# Recognition of a phage head-tail adapter protein by a helical minibinder

## The site and the starting binder

The target is a phage head-tail adapter protein from Lactobacillales; the sequence shown may be one domain of it.

Target sequence: MSLHKTIKNKRIQNAYNDGILGIVERRVKTDEYNTPIPGATYLKLLGTYPIRLQGIHSQDRYEFGSQNVTLERQVRIPLNLHIHSGMTAILNNDESVTYDIVKVFPDFTNNETELLLAKEGGYSDAKI

Starting binder sequence: SEEEEEEEDEEMQILRIITKLFNAYKNGDKEEFERVLEEEVPKLSASAIEELKVFALDVAEFYIEDEAEREEAKELIEEFSALALAQQ

Folding the sequences together gives this model.
């Protein structure tokens, strides 16, 4: 009977070392008098989470494709009940690409939260 | 004046530093891990160093599988954060 094989497989499934997710909020810059500066924004970091990558489910591709949403990434993080759809994310410090979180699934069985990410402004605008 | 804009940019510097730390860990690059802690963290304001410490410790808890390696990384993060604050 080999106990070592079973133990290793369980520990590998719980790792979150495929990358780093930043949850951000776009805010308006203000001047020294607290007056909004037109057109000037910055990103406020709300949280930083380790991720595990996973494949996007066929059902989600079908569902969001019918809404003209182009899915880019699906990730799992340790269980989090504060992240909501509509929030903005950055993966692996790539600030040139921001993602909209379009689906959040808290998986209490596995104690993790699944996040489905679409490219910001991810309607069917094809980039040339 | 310009301190306000630099503080707003610091939030993204925190994310950049955390990403570098855990990429270095994953690659087994101890020199880069320690370089980031020693050279980049002290450039942050005291409040940003405290925020970075909180976020990085939380990431380490789930990123690093091996308990001994996890505790060692957490000790390094705490030690270098304290040193950086003392340089303020």
């Amino acid at each position: 009977m080999s106990l070592h094989k079973t133990i290793k497989n369980k520990r590998i499934q719980n790792a979150y070392n495929d990358g780093i997710l930043g949850i951000v909020e776009r805010r308006v810059k203000t001047d020294e008098y607290n007056t909004p500066i037109p057109g000037a924004t910055y990103l406020k970091l709300l949280g930083t989470y380790p991720i595990r990558l996973q494949g996007i489910h066929s059902q989600d591709r079908y569902e969001f494709g019918s809404q003209n949403v182009t899915l880019e990434r699906q990730v799992r993080i340790p269980l989090n009940l504060h992240i909501h759809s509509g929030m903005t994310a950055i993966l692996n410090n790539d600030e040139s690409v921001t993602y909209d979180i379009v689906k959040v699934f808290p998986d209490f069985t596995n104690n993790e939260t699944e996040l489905l990410l679409a490219k910001e402004g991810g309607y069917s605008d094809a980039k040339i | 004046s310009e301190e306000e804009e630099e503080e707003e940019d610091e939030e993204m510097q925190i994310l950049r530093i955390i990403t570098k730390l855990f990429n270095a860990y994953k690659n087994g690059d101890k020199e880069e891990f320690e370089r980031v802690l020693e050279e980049e963290v002290p450039k942050l304001s005291a409040s940003a160093i405290e925020e970075l410490k909180v976020f990085a410790l939380d990431v380490a808890e789930f990123y690093i599988e091996d308990e001994a390696e996890r505790e060692e990384a957490k000790e390094l993060i705490e030690e270098f954060s304290a040193l950086a604050l003392a340089q303020q």

The structures and the changes in binding described here are all computed; none has been measured.

The site is a strand-rich surface with a nonpolar centre, where the target's Ile20, Leu43, Leu45 and Ile90 lie, and Pro50 and Pro78 extend it. Polar and charged residues surround these: Asn17, Asp18, Lys44, Thr48, Asn93 and Glu95. The binder, an 88-residue minibinder, covers the site mainly with helix 1 and helix 3.

Each variant is compared with the parent, the best design so far. Its substitutions are carried forward only if it is predicted to bind better than that parent.

## Helix 1 along the central strands

The first variant combines E11N, M12N, R16H and T19D, all on helix 1. All told, it is predicted to bind the target much more weakly, and the parent stands. In the parent, the binder's Glu11 forms a salt bridge with the target's Lys44, and its side chain hydrogen-bonds to the backbone of Leu45. Met12 touches Leu43 and Glu95, Arg16 pairs with Glu95, and Thr19 lies against Asn92 and Asn93. The model of the variant does not settle, so its new contacts cannot be read. One likely contributor is His16, which usually carries less positive charge than arginine to offer Glu95.

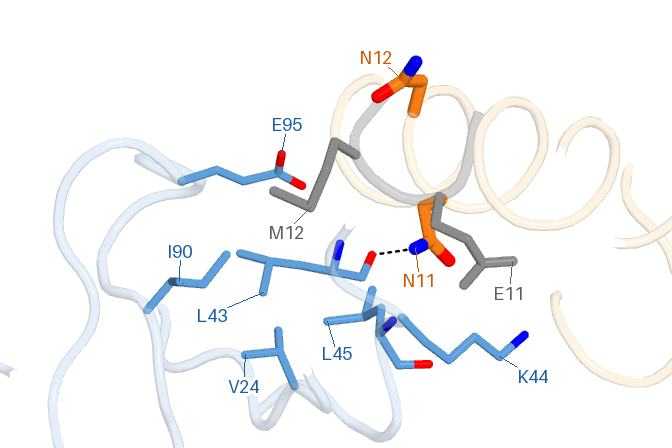
Close-up of E11N and M12N with the target's Leu43, Lys44, Leu45 and Glu95; old side chains are gray, new ones orange and target residues blue. The close-ups each come from a single predicted structure, whose polar contacts are dashed; a bond that most other predictions lack is treated as absent in the text.

The next variant carries E8A and E11D on helix 1 with V59F and F62M on helix 3. Adding these substitutions to the binder should make binding much weaker, so none is kept. Ala8 still touches the target's Tyr42, and Asp11 keeps the salt bridge with Lys44 but loses the hydrogen bond to Leu45. Phe59 leaves Thr48 for Ile20 and Tyr49 while staying on Pro50; Met62 leaves Tyr16, stays on Pro78 and reaches Tyr49 and Pro50. The binder shifts, and its Arg16 loses Glu95. The bulk of Phe59 may help cause that shift.

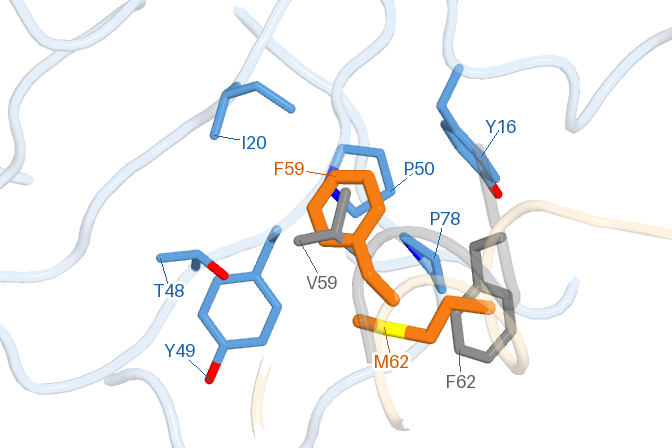
Close-up of V59F and F62M with the target's Tyr16, Thr48, Tyr49, Pro50 and Pro78.

E8M, L15V, T19V and K26Q all fall on helix 1. Their combined binding outlook is predicted to be strongly negative, and the parent is unchanged. Its Glu8 rests on the target's Tyr42, Leu15 on Gly22, Leu45 and Ile90, and Thr19 on Asn92 and Asn93, while the Lys26 side chain bonds to the backbone of Asn17 and pairs with Asp18. No dependable arrangement emerges for the replacements. Valine is smaller than leucine, so position 15 may cover less of the nonpolar centre.

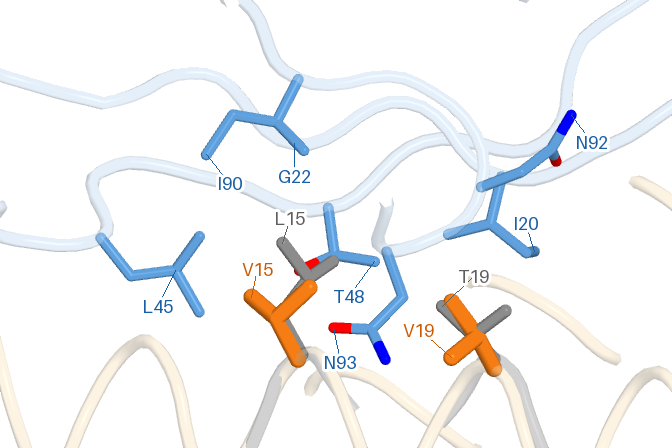
Close-up of L15V and T19V, with the variant laid onto the earlier design's pose, near the target's Gly22, Leu45, Ile90, Asn92 and Asn93.

## Phe22, Tyr63 and the Asn17–Ile20 segment

Here F22H on helix 1 joins E65Q in a loop and S81G on helix 4. All told, this variant is predicted to bind the target far more weakly, and it is set aside. Phe22 sits on the target's Ile20. Glu65 lies against Ala15, and its backbone, not its side chain, hydrogen-bonds to Arg11. Ser81 has no lasting contact with the target. The variant's own contacts remain unresolved. Histidine is more polar than phenylalanine and probably suits Ile20 less well.

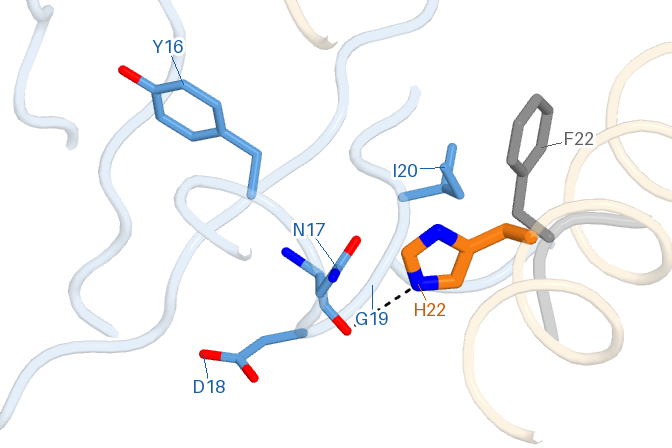
Close-up of F22H with the target's Asn17, Asp18, Gly19 and Ile20.

L15V returns, now with I18F on helix 1 and E51G and Y63E on helix 3. Adding the four to the binder should make binding much weaker; the parent is retained. In it, Ile18 touches the target's Thr48, Glu51 only grazes Leu45, and Tyr63 lies on Asn17, Ile20 and Pro50 while its side chain bonds to the backbone of Asn17. The variant yields no reliable placement. Glu63 replaces an aromatic ring with a charge beside Ile20 and Pro50, a plausible handicap, though the set cannot be divided.

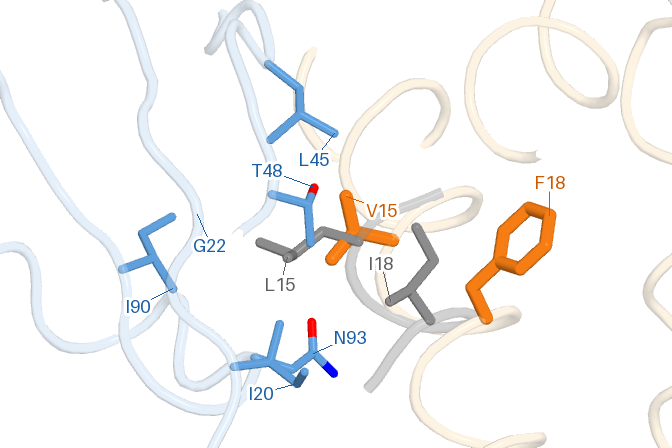
Close-up of L15V and I18F, with the variant laid onto the earlier design's pose, near the target's Gly22, Leu45, Thr48 and Ile90.

## Helix 3 around Phe55 and Phe62

F55Y and F62M on helix 3 are tested with E78A on helix 4. The predicted binding outlook is strongly negative, and the parent remains. Its Phe55 packs against the target's Leu45, Gly47 and Thr48. Phe62 covers Tyr16 and Pro78, with a backbone-to-backbone hydrogen bond to Tyr16, while Glu78 has no steady contact. The model leaves the new side chains without a trustworthy position, and the old contacts do not explain so large a loss from fairly mild substitutions.

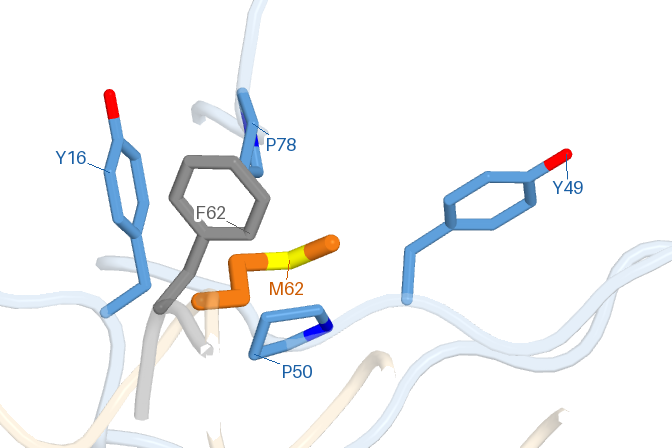
Close-up of F62M, with the variant laid onto the earlier design's pose, near the target's Tyr16, Tyr49, Pro50 and Pro78.

I14N on helix 1 is combined with V59D and F62W on helix 3. All told, the variant is predicted to bind much more weakly, leaving the parent in place. There, Ile14 packs on the target's Leu45, Val59 on Thr48 and Pro50, and Phe62 on Tyr16 and Pro78. Where the replacements would lie is uncertain. Asparagine gives Leu45 a polar partner in place of a nonpolar one, which may contribute.

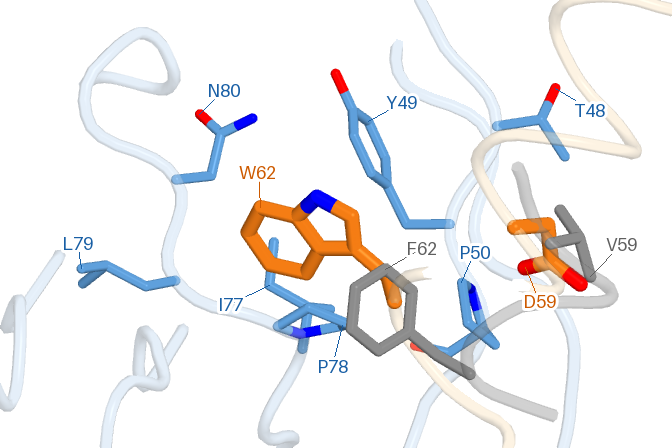
Close-up of V59D and F62W, with the variant laid onto the earlier design's pose, near the target's Thr48, Tyr49, Pro50 and Pro78.

M12I and L15H alter helix 1, while F55E and F62Y alter helix 3. Adding them to the binder should make binding much weaker, and none is adopted. The parent's Met12 meets the target's Leu43 and Glu95, Leu15 the nonpolar centre, Phe55 the Leu45–Thr48 stretch, and Phe62 Tyr16 and Pro78. The variant's contacts cannot be assigned. Glu55 would bring a charge to the nonpolar surface of Leu45, a probable cost.

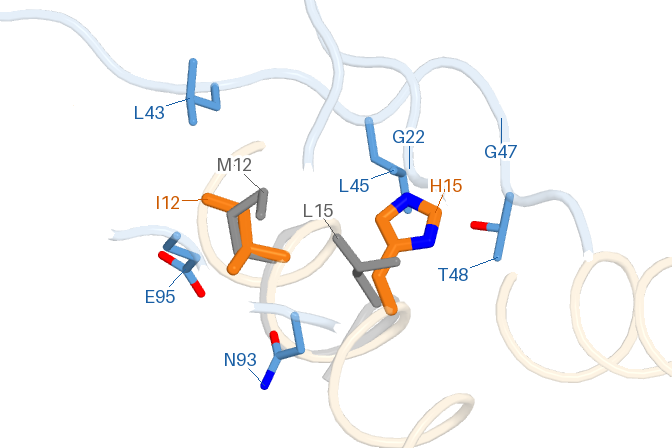
Close-up of M12I and L15H, with the variant laid onto the earlier design's pose, near the target's Gly22, Leu43, Leu45 and Glu95.

## Leu15 and its neighbours

E4L, E8H and L15F on helix 1 accompany Y63T on helix 3. Their binding outlook is predicted to be negative, by a plain margin, and the parent is kept. Its Glu4 barely reaches the target's Thr30; Leu4 instead packs on Asp31. His8 keeps Tyr42 and adds Lys29. Phe15 spreads over Ile20, Gly22, Leu45, Ile90, Leu91 and Asn92. Thr63, however, only grazes Tyr16 and Pro50 and loses the bond to Asn17, while the binder's Phe62 leaves Tyr16. The small Thr63 probably replaces tyrosine's ring poorly, whatever Phe15 gains.

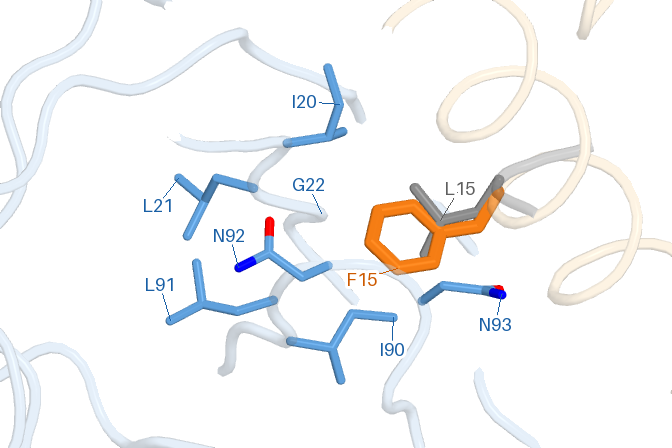
Close-up of L15F with the target's Ile20, Gly22, Ile90, Leu91 and Asn92.

L15T and R16M on helix 1 are joined by E51Q and V59I on helix 3. All told, this variant is predicted to bind far more weakly, so the parent continues. Leu15 packs there on the target's Gly22, Leu45 and Ile90, Arg16 pairs with Glu95, Glu51 grazes Leu45, and Val59 touches Thr48 and Pro50. The substituted complex has no well-defined model. Methionine has no charge to pair with Glu95, which may be part of the loss.

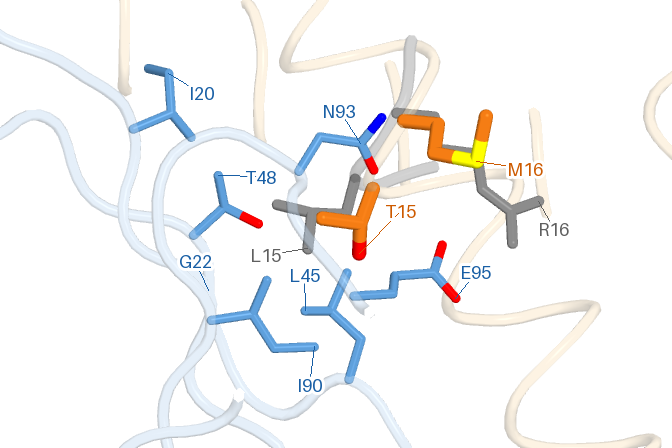
Close-up of L15T and R16M, with the variant laid onto the earlier design's pose, near the target's Gly22, Leu45, Ile90, Asn93 and Glu95.

## The Tyr16–Pro78 patch

I18L on helix 1 appears with F55R, F62G and Y63F on helix 3. Adding these to the binder should make binding much weaker, and the parent holds. Leu18 stays on the target's Thr48, but Arg55 keeps only Leu45. Gly62 scarcely meets Tyr16 and Pro78, and Phe63 keeps Asn17 and Pro50 without the hydrogen bond. Elsewhere, the binder's Arg16 loses its salt bridge with Glu95. Glycine has no side chain to cover the patch, a likely weakness at position 62.

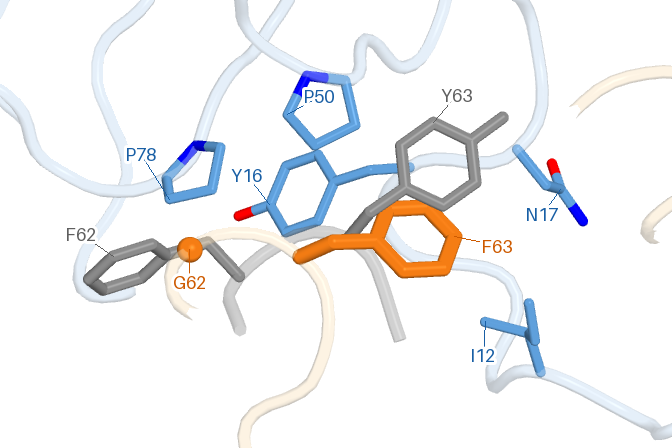
Close-up of F62G and Y63F, with the old binder laid onto the new pose, near the target's Tyr16, Asn17, Pro50 and Pro78.

K26Y on helix 1, F62D on helix 3 and E65V in the loop form the next set. Its predicted binding outlook is strongly negative, and the parent is unaltered. The binder takes up a different pose: Tyr26 has exchanged the target's Asn17 and Asp18 for Leu81 and Pro106, Asp62 finds no steady partner, and Val65 comes only marginally near His82. A charged aspartate is probably a poor substitute for phenylalanine beside Pro78.

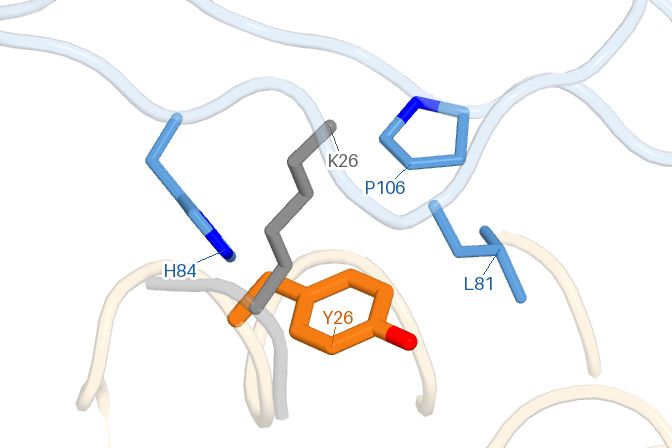
Close-up of K26Y, with the old binder laid onto the new pose, near the target's Leu81, His84 and Pro106.

E8G on helix 1 is paired with V59S and F62M on helix 3. All told, the variant is predicted to bind the target much more weakly, and the parent persists. Glu8 touches the target's Tyr42, Val59 touches Thr48 and Pro50, and Phe62 covers Tyr16 and Pro78. The variant's interface is not resolved, and nothing in these contacts shows which substitution matters most.

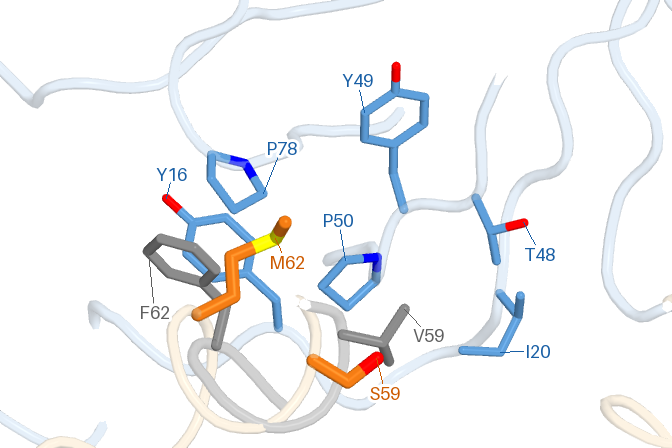
Close-up of V59S and F62M, with the variant laid onto the earlier design's pose, near the target's Tyr16, Thr48, Pro50 and Pro78.

## Helix 1 and its partner helix

E4D and E11S on helix 1 are combined with E65Q in the loop. Adding them to the binder should make binding tighter, and all three pass into the new parent. Asp4 hydrogen-bonds to the target's Tyr42. Ser11 gives up the salt bridge with Lys44 but stays on Lys44 and Leu45, and its side chain still bonds to the Leu45 backbone. Gln65 barely touches Asn14. Elsewhere, the binder's Glu8 gains a salt bridge with Lys29, and Phe22 adds Asn17 and Gly19, while Phe62 loses its backbone bond to Tyr16. The new polar contacts at positions 4 and 8 may offset the lost salt bridge.

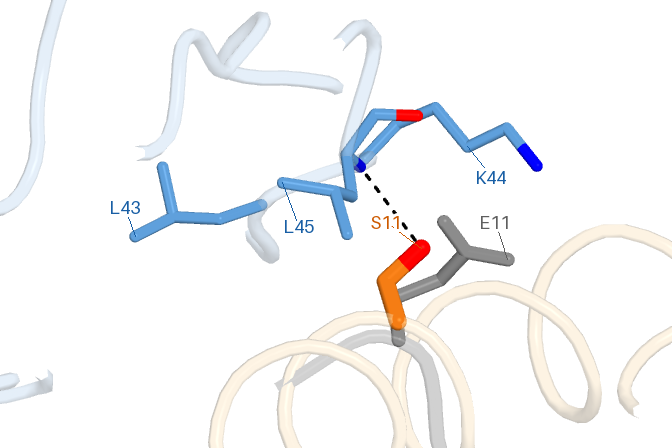
Close-up of E11S with the target's Leu43, Lys44 and Leu45.

From this parent, E5D and L15P change helix 1, and F62I and Y63F change helix 3. The binding outlook is predicted to be strongly negative, so the new parent stands. Its Glu5 barely nears the target's Thr30, and Leu15 packs on Leu45 and Ile90. Phe62 now lies on Tyr49, Pro50 and Pro78, while Tyr63 touches Asn14, Tyr16, Asn17 and Pro50 and bonds to Asn17. The replacements have no clear positions. Proline tends to disrupt helices, so L15P is a plausible source of trouble.

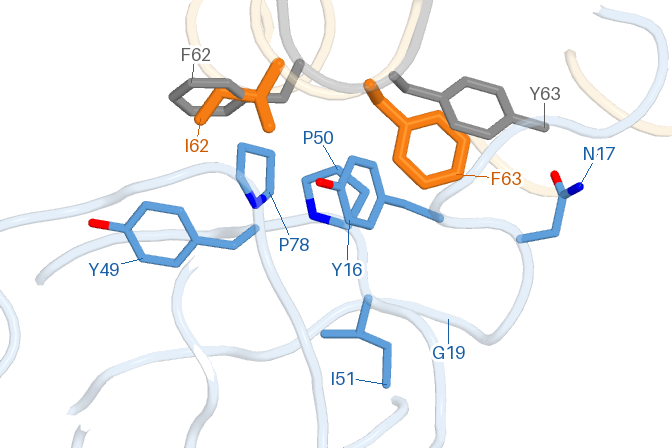
Close-up of F62I and Y63F, with the variant laid onto the earlier design's pose, near the target's Tyr16, Asn17, Tyr49, Pro50 and Pro78.

S11Q and F22L on helix 1 are tested with Q65N in the loop. All told, the variant is predicted to bind the target far more weakly, and the parent is again retained. Its Ser11 bonds to the backbone of the target's Leu45, Phe22 packs on Asn17, Gly19 and Ile20, and Gln65 hardly touches Asn14. The variant's contacts stay undetermined. Leucine lacks phenylalanine's aromatic ring, which may leave the Asn17–Ile20 segment less well covered.

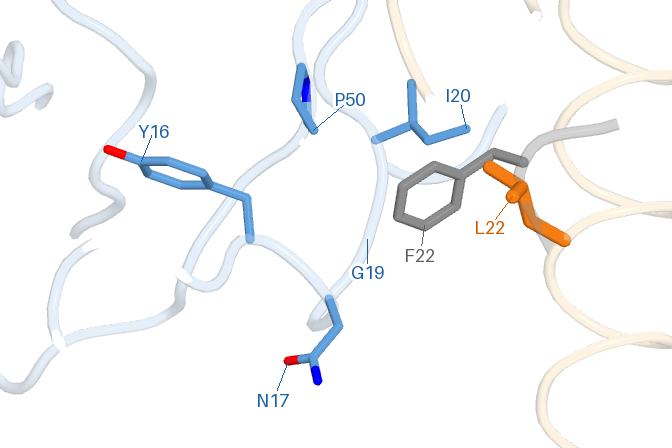
Close-up of F22L with the target's Asn17, Gly19 and Ile20.

E5D and E8G on helix 1 now accompany V59T and F62M on helix 3. Adding the four to the binder should make binding tighter, and all are carried forward. Asp5 forms a salt bridge with the target's Lys29, taking over from Glu8; Gly8 barely touches Tyr42 and Leu43. Thr59 exchanges packing on Ile20 and Pro50 for hydrogen bonds to the side chain and backbone of Thr48. Met62 keeps Tyr49, Pro50 and Pro78. The binder's Asp4 also bonds to Thr30, and Ser1 joins Thr30 backbone to backbone, although Phe55 loses its backbone bond to Thr48. A polar threonine plausibly suits Thr48, but the gain belongs to the set.

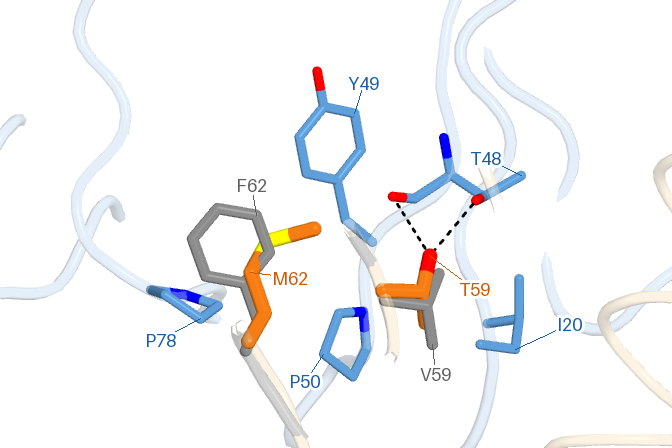
Close-up of V59T and F62M with the target's Thr48, Tyr49, Pro50 and Pro78.

## The completed interface

This last variant is the best design overall. It carries E4D, E5D, E8G, E11S, V59T, F62M and E65Q, and is predicted to bind far more strongly than the starting binder.

Final binder sequence: SEEDDEEGDESMQILRIITKLFNAYKNGDKEEFERVLEEEVPKLSASAIEELKVFALDTAEMYIQDEAEREEAKELIEEFSALALAQQ

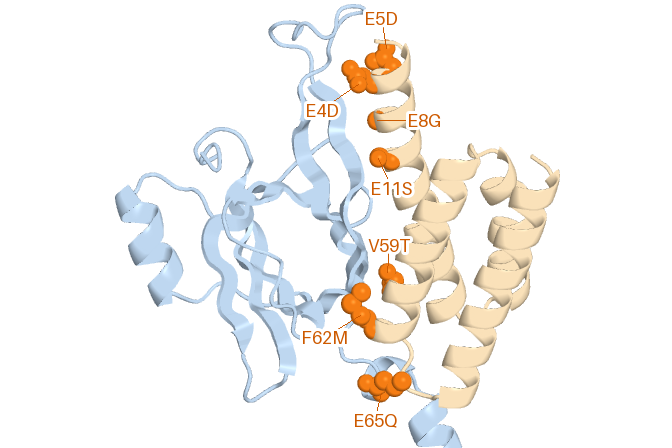
The whole final complex, with the target in pale blue, the binder in pale orange and the side chains that differ from the start as orange spheres.

## What this target wants from a binder

The predictions favor a nonpolar core on helix 1. Leu15 covers the target's Leu45 and Ile90, and every replacement tried there, whether smaller, larger, polar or proline, belongs to a weaker variant. Phe22 covers Asn17, Gly19 and Ile20, and neither histidine nor leucine appears in a better one. Ile14 and Ile18 add packing on Leu45 and Thr48.

Around that core, charge and hydrogen bonding matter. Arg16 faces Glu95, and both uncharged methionine and weakly charged histidine accompany losses. Lys26 bonds to the Asn17 backbone. Position 11 appears to suit a small serine that reaches the Leu45 backbone; asparagine, aspartate and glutamine all occur in weaker sets. Near the start of helix 1, aspartates at positions 4 and 5 suit Lys29, Thr30 and Tyr42, though E5D also appears in a losing set.

On helix 3, Phe55 and Tyr63 are best left aromatic, and tyrosine looks preferable to phenylalanine at 63, where it can bond to Asn17. Threonine at 59 suits Thr48 in the final design. Position 62 needs a side chain that covers Pro50 and Pro78. Methionine does so there, yet it also appears in several weaker variants, so its value seems to depend on its companions. The same caution applies to glycine at 8 and glutamine at 65.

What the predictions advise against is charge at positions 55 and 62, proline at 15, and the loss of Arg16's charge. Because the substitutions were always made in groups, each of these lessons is a tendency rather than a proven effect of one residue.